# A minibinder against cobalamin biosynthesis protein CbiX

The starting design is a 66-residue minibinder that lays its second and third helices, and the loop between them, across a helix and a neighboring strand of CbiX from Thermoanaerobacteraceae. Nothing here is measured: all structures and effects on binding are computed.

Target: MGKGLLIIAHGSRVEETREAVYQVINKIKSFKIYKDVKAGFMEFNQPDISTSIREFVKEGIYDIIAVPMFLFEGNHVLHDIPEVFGKEKEKYPALKIKFAKSIGYDDRIVDIMLERAKEVE

Starting design: GESEENYTPEQQFYRDELIRFLLRRARRNGGSKSLLAMAAAVEEGEFPPEFVKKMFLSMAAEARRQ

Co-folded model of the target and the binder:
Amino acid sequence: MGKGLLIIAHGSRVEETREAVYQVINKIKSFKIYKDVKAGFMEFNQPDISTSIREFVKEGIYDIIAVPMFLFEGNHVLHDIPEVFGKEKEKYPALKIKFAKSIGYDDRIVDIMLERAKEVE
Amino acid sequence: GESEENYTPEQQFYRDELIRFLLRRARRNGGSKSLLAMAAAVEEGEFPPEFVKKMFLSMAAEARRQ
Repeated sequence: MGKGLLIIAHGSRVEETREAVYQVINKIKSFKIYKDVKAGFMEFNQPDISTSIREFVKEGIYDIIAVPMFLFEGNHVLHDIPEVFGKEKEKYPALKIKFAKSIGYDDRIVDIMLERAKEVE
Repeated sequence: GESEENYTPEQQFYRDELIRFLLRRARRNGGSKSLLAMAAAVEEGEFPPEFVKKMFLSMAAEARRQ
């Protein structure tokens, strides 16, 4: 497996948000599916998306799967992410980046919400 | 040539319209490299078809509000 996994998150000034992203990343790394797994934050946190893509390139990883760690795409997501990917591909023509769907609806989200509701009953 | 992706007619419409929109906008903005790069990413199939539709509708709505 020579692919990199890029987890894209909005970012936040709240430190617990960044920590949660890295909990996900570390868990995914433990499955040893991808050559490497990195975060890319849209705002507030490091590393940003461009930085993480360039770090993959430094590691010799040009085949990247990007997965958004948010439920829905807002207007900034719809414009900012394609622009960043395009700019990096211009700099590194060998890059192959595939952007996945956001989480959206999933039965597993319903299960999580019901569990969280039960915790405060 | 041959397509490796199986797009529905609606998905093909939005993909083609988005690419055309981005290329036209790039020309009007002095050959904007960011707009050209976005068009290339769409053309290479880097985004899911539903995301492509949302991109087009969002950009078209913003243009109408100008």

Every residue numbered above 70 belongs to the target, and the others named here are the binder's. On helix 2, S34, A37 and M38 rest along the target helix at P82, E83 and G86. In the loop, E46 forms a salt bridge with K89 and a backbone hydrogen bond with F99, while F47 nestles against P82, F85 and F99. On helix 3, F51 covers E73, V77, L78, P82 and F99, K54 pairs with E73, and M59 leans on H79.

Each variant is made from the baseline, the best design so far, and compared with it.

## Helix 3 and the adjoining loop

Variant 1 makes the change M59R, and predicted affinity is higher. Arginine keeps methionine's contact with target H79 and adds a hydrogen bond to the backbone of L78. A long side chain with a donor at its tip can do both jobs, which probably explains the gain. R59 joins the baseline.

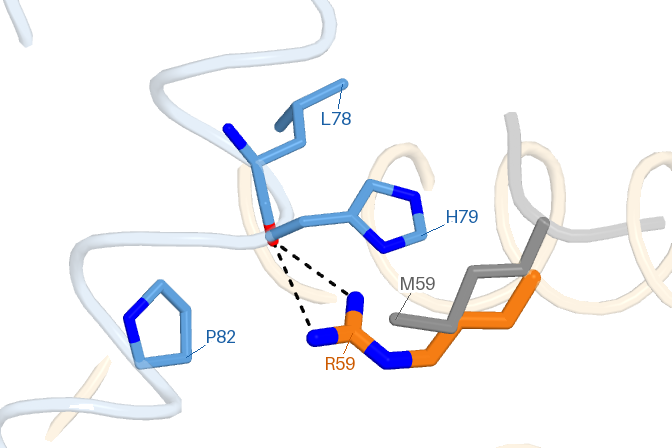
M59R near target L78, H79 and P82, with the old side chain in gray, the new one in orange and target residues in blue. These views use one predicted model apiece and draw its polar contacts as dashes; the discussion ignores those that don't recur across predictions.

Variant 2, P48S, is a poorer predicted binder. The loop proline lies against target F99, A100 and K101, and with serine there the binder cannot be placed reliably. Lost nonpolar contact or a looser loop could be responsible. The baseline keeps P48.

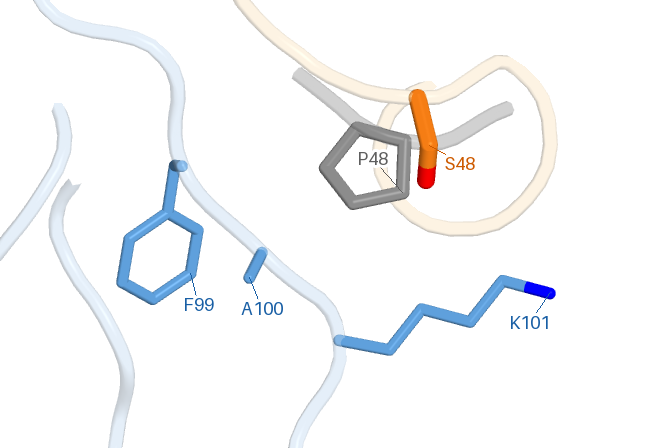
P48S beside target F99, A100 and K101.

Variant 3 combines E44W with R59Y and is computed to be unfavorable. In the baseline, E44 on helix 2 makes a salt bridge with target K96, and R59 bonds to the L78 backbone. The aromatic replacements remove both charges and may forfeit those polar links. The variant's position on the target is uncertain, and neither change is kept.

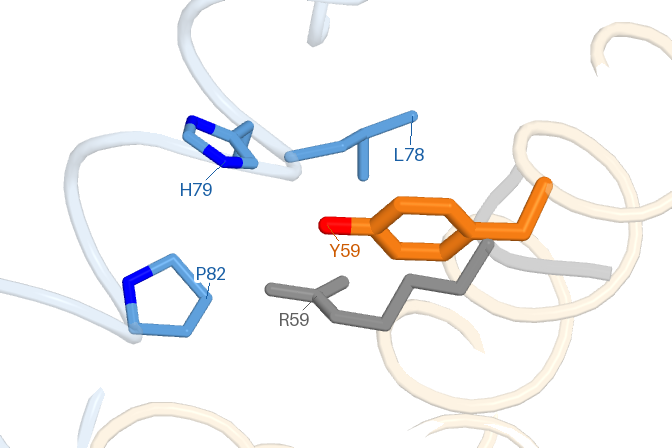
R59Y with target L78, H79 and P82.

For variant 4, F47R with M55Q, the predicted effect is strongly negative. F47 sits among target P82, F85 and F99, and M55 on helix 3 also touches P82. No dependable arrangement emerges for the variant. Charged or polar groups are probably costly to bury on this hydrophobic surface, though the blame cannot be divided between the changes. Both are dropped.

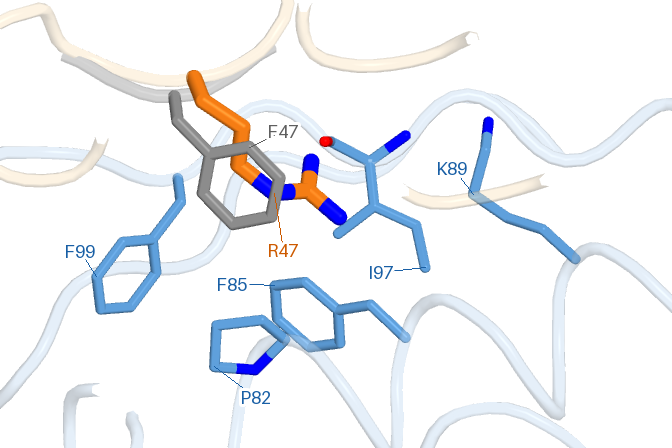
F47R, laid onto the baseline's pose, among target P82, F85, I97 and F99.

Variant 5 carries F51Q and R59E, and its predicted affinity is much lower. Glutamine removes the ring that covers target V77, L78, P82 and F99, while glutamate cannot donate arginine's hydrogen bond to the L78 backbone. Either loss could matter, and the modelled complex is too uncertain to show new contacts. The baseline stands.

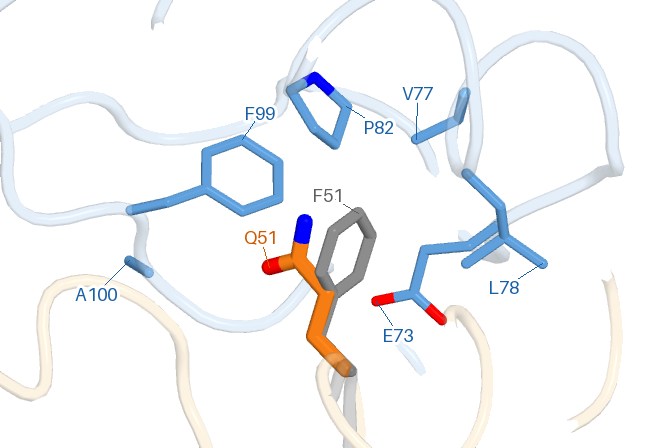
F51Q, superimposed on the baseline's pose, near target E73, V77, L78, P82 and F99.

Variant 6, pairing K33N with F51E, is expected to reduce affinity sharply. In the baseline, K33 on helix 2 lies against target E90. The variant has no well-defined placement, but in the old one E51 would bring a negative charge onto nonpolar residues and close to target E73. That seems the likelier cause, although K33N may contribute. Both are discarded.

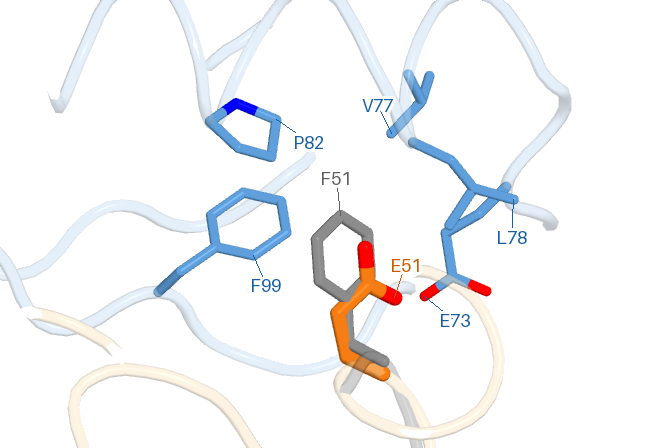
F51E, overlaid on the baseline's pose, with target E73, V77, L78, P82 and F99.

## Around target K89

Variant 7 introduces A37K on helix 2, and predicted affinity is about the same. Alanine only grazes target G86, K89 and E90, whereas lysine lies along K89 and E90. Contacts elsewhere shift both ways: R59 gains a salt bridge with E83, for example, while F47 loses F85 and F51 loses P82. Gains and losses may cancel, and A37 stays.

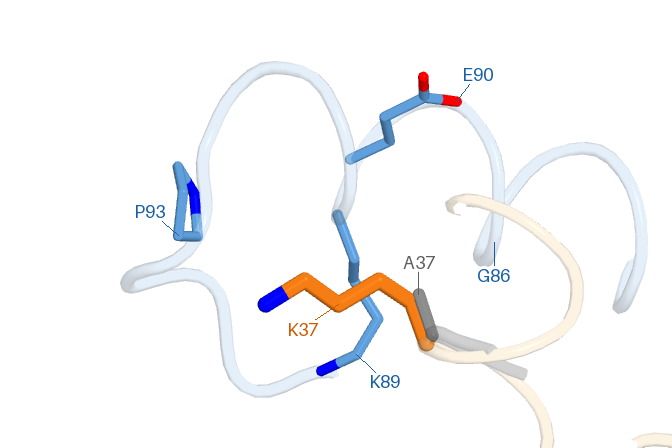
A37K beside target G86, K89 and E90.

Variant 8, with E46W and F47Y in the loop, is a far better predicted binder. W46 gives up glutamate's salt bridge with target K89 and its hydrogen bond to the I97 backbone. It instead spreads across F85, K89, L95, K96 and I97, retaining the backbone pairing with F99. Y47 touches the same residues as phenylalanine did. Nearby, E44 now pairs with K89 and A37 meets K89 and E90, though F51 loses P82.

The broad indole ring, covering hydrophobic residues and perhaps the aliphatic stems of the lysines, is a plausible source of the gain, but neither change is tested alone. Both enter the baseline.

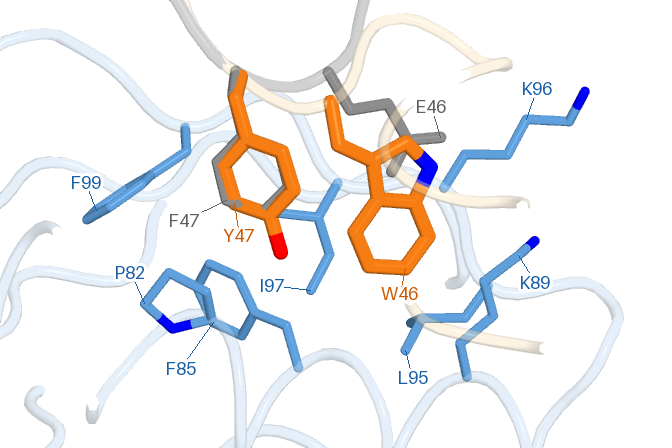
E46W and F47Y among target P82, F85, K89, L95, K96, I97 and F99.

Variant 9 makes W46F and R59I, which together are computed to be highly unfavorable. Phenylalanine offers less surface to the patch between target F85 and I97, and isoleucine has no side-chain donor for the L78 backbone. These explanations are tentative, since the variant cannot be positioned with any assurance. W46 and R59 remain.

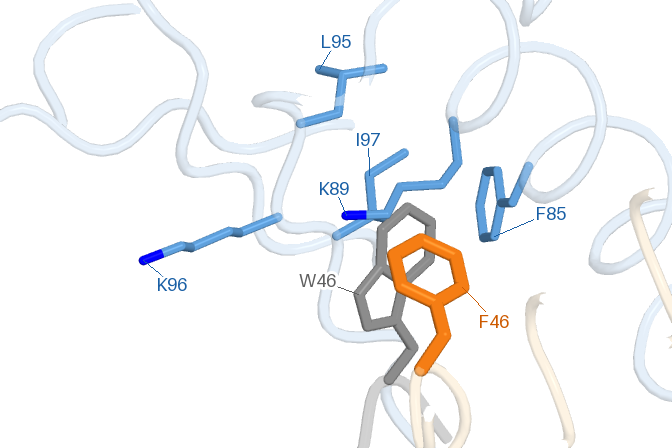
W46F with target F85, K89, L95, K96 and I97.

With A37P and M38L, variant 10 has lower predicted affinity. P37 keeps target G86 and E90 but loses K89, and L38 keeps P82 but loses E83. K33 and S34 also let go of E90, and R59 loses its backbone hydrogen bond to L78. Proline may distort helix 2, and branched leucine may lack methionine's reach. Neither is adopted.

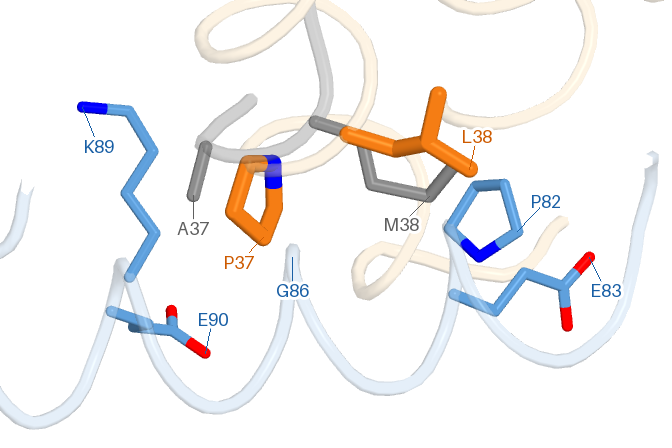
A37P and M38L along target P82, E83, G86, K89 and E90.

## Around target N75 and H79

Variant 11, E62K, is computed to be roughly neutral. Glutamate on helix 3 only brushes target H79, while lysine makes a hydrogen bond to N75. At the rim of an interface, such a bond may be worth little more than the bonds to water it replaces. The baseline retains E62.

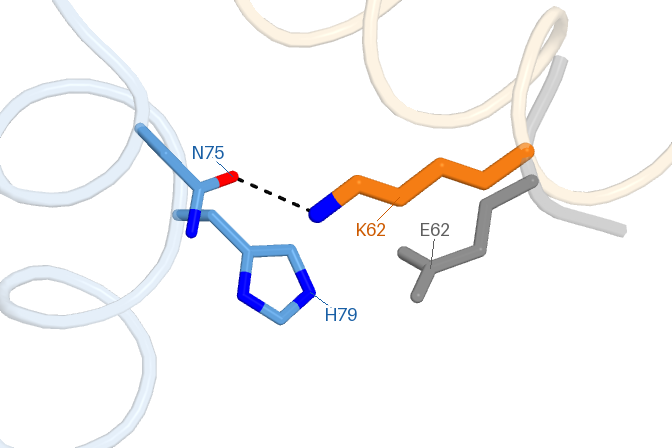
E62K near target N75 and H79.

Variant 12 joins P48E to S58T and is expected to enhance affinity. Where S58 on helix 3 hardly reaches target N75, T58 rests against H79 and hydrogen-bonds to it. E48 loses proline's contact with K101 and only skims F99. Elsewhere, F51 regains P82 and loses K101, and M55 loses L78. The new hold on H79 may outweigh the thinner loop contact, although the separate effects are unknown. Both changes are carried forward.

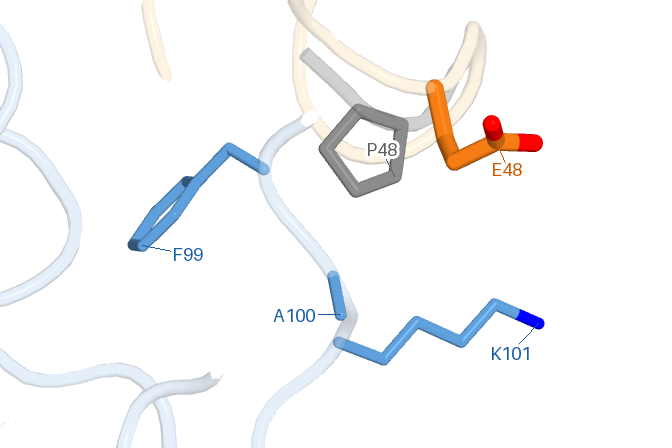
P48E beside target F99, A100 and K101.

In variant 13, K33N and R59Q have a negative predicted effect. N33 still meets target E90 and Q59 still meets H79, but the hydrogen bond to the L78 backbone disappears and T58 no longer nestles against H79. Glutamine may be too short to stand in for arginine, and removing positive charge near an acidic target helix could also matter. The baseline is unchanged.

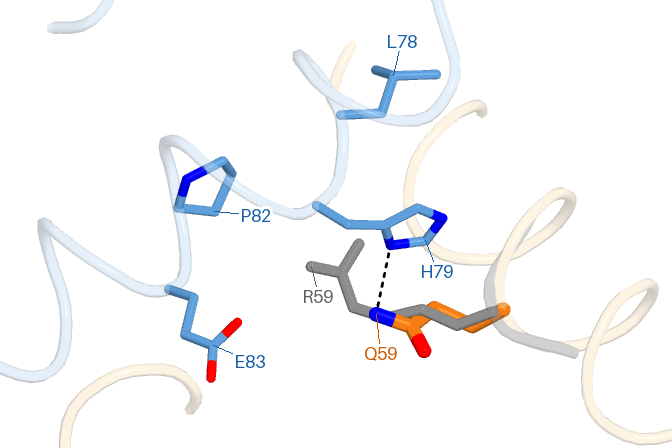
R59Q with target L78, H79, P82 and E83.

## The hydrophobic center and the helix 2 rim

Variant 14, G45N with F51D, is a much poorer predicted binder. N45 preserves the loop's backbone hydrogen bond to target K98. D51 loses the ring's contacts and puts a negative charge close to E73, and T58 comes away from H79. Lost hydrophobic burial and repulsion at position 51 are the likely explanation, though replacing a loop glycine may add strain. Neither change is retained.

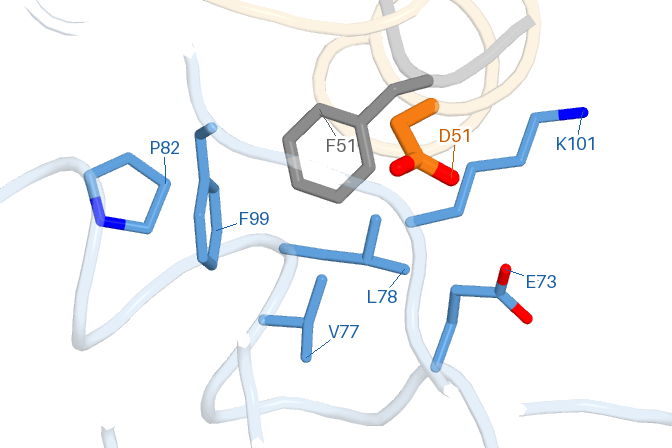
F51D among target E73, V77, L78, P82 and F99.

Variant 15 brings S34L and R59N, and predicted affinity is lower. Leucine extends serine's contact with target K87 to E83 and G86, while A40 picks up K89 and E48 picks up K101. The short N59, however, scarcely reaches H79 and lacks the bond to L78, and T58 loses its hydrogen bond to H79. The losses on helix 3 appear to outweigh the added contact, and the variant is set aside.

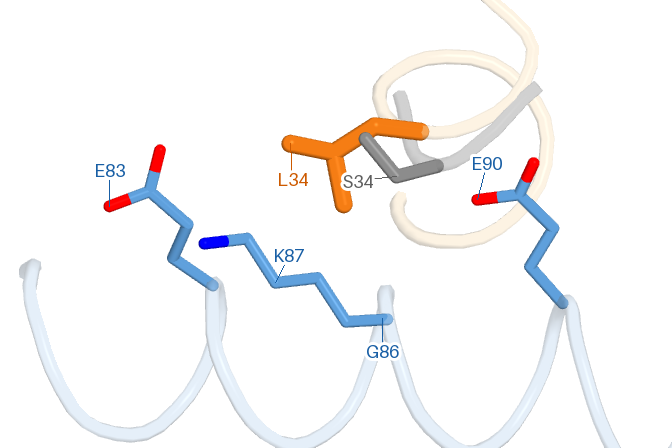
S34L along target E83, G86, K87 and E90.

Variant 16, K33R, leaves predicted affinity essentially unchanged. Arginine lies against target E90 as lysine does, suggesting that either long, basic side chain serves at this edge. K33 stays.

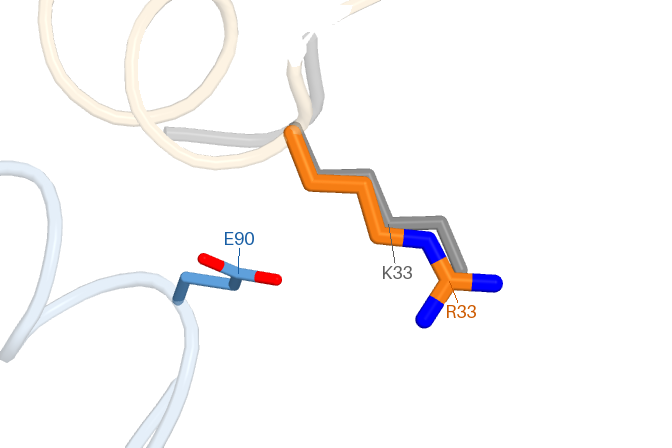
K33R next to target E90.

## The whole interface

The best design overall is variant 12, a far better predicted binder than the start, with a confidently modelled interface. It carries E46W, F47Y, P48E, S58T and M59R.

Final design: GESEENYTPEQQFYRDELIRFLLRRARRNGGSKSLLAMAAAVEEGWYEPEFVKKMFLTRAAEARRQ

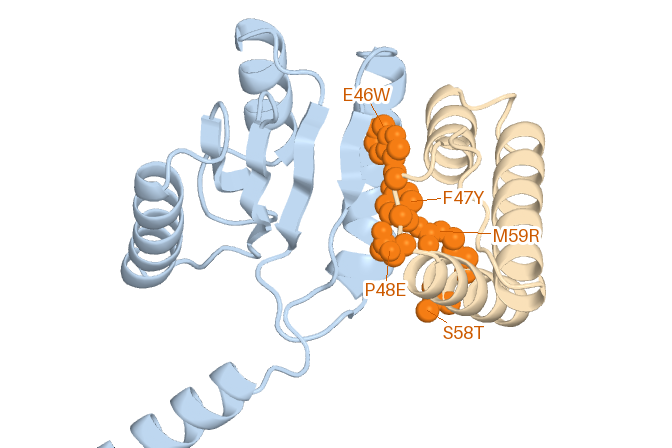
The final complex, with the target in pale blue, the binder in pale orange and the side chains that differ from the start as orange spheres.

The predictions favor an aromatic core: binder W46 over target F85, K89 and L95 to I97, tyrosine or phenylalanine at 47 against P82, F85 and F99, and F51 across V77, L78, P82 and F99. Backbone hydrogen bonds from G45 and W46 tie the loop to the target strand. Every variant that puts a charge or an amide at 47 or 51 is computed to be much poorer, as is the one that shrinks W46, though each also carries a second change.

Around that core, the predictions favor well-placed polar groups. Arginine at 59, bonding to the target's L78 backbone, is the only gain shown by a single change, and every variant that replaces it fares worse. T58 engages H79 in the best design, while E44 and K54 form salt bridges with K89 and E73. Basic replacements at rim positions 33, 37 and 62 make little predicted difference. The predictions argue against serine at 48, against proline at 37 combined with leucine at 38, and above all against trading the core's large rings for smaller or charged side chains.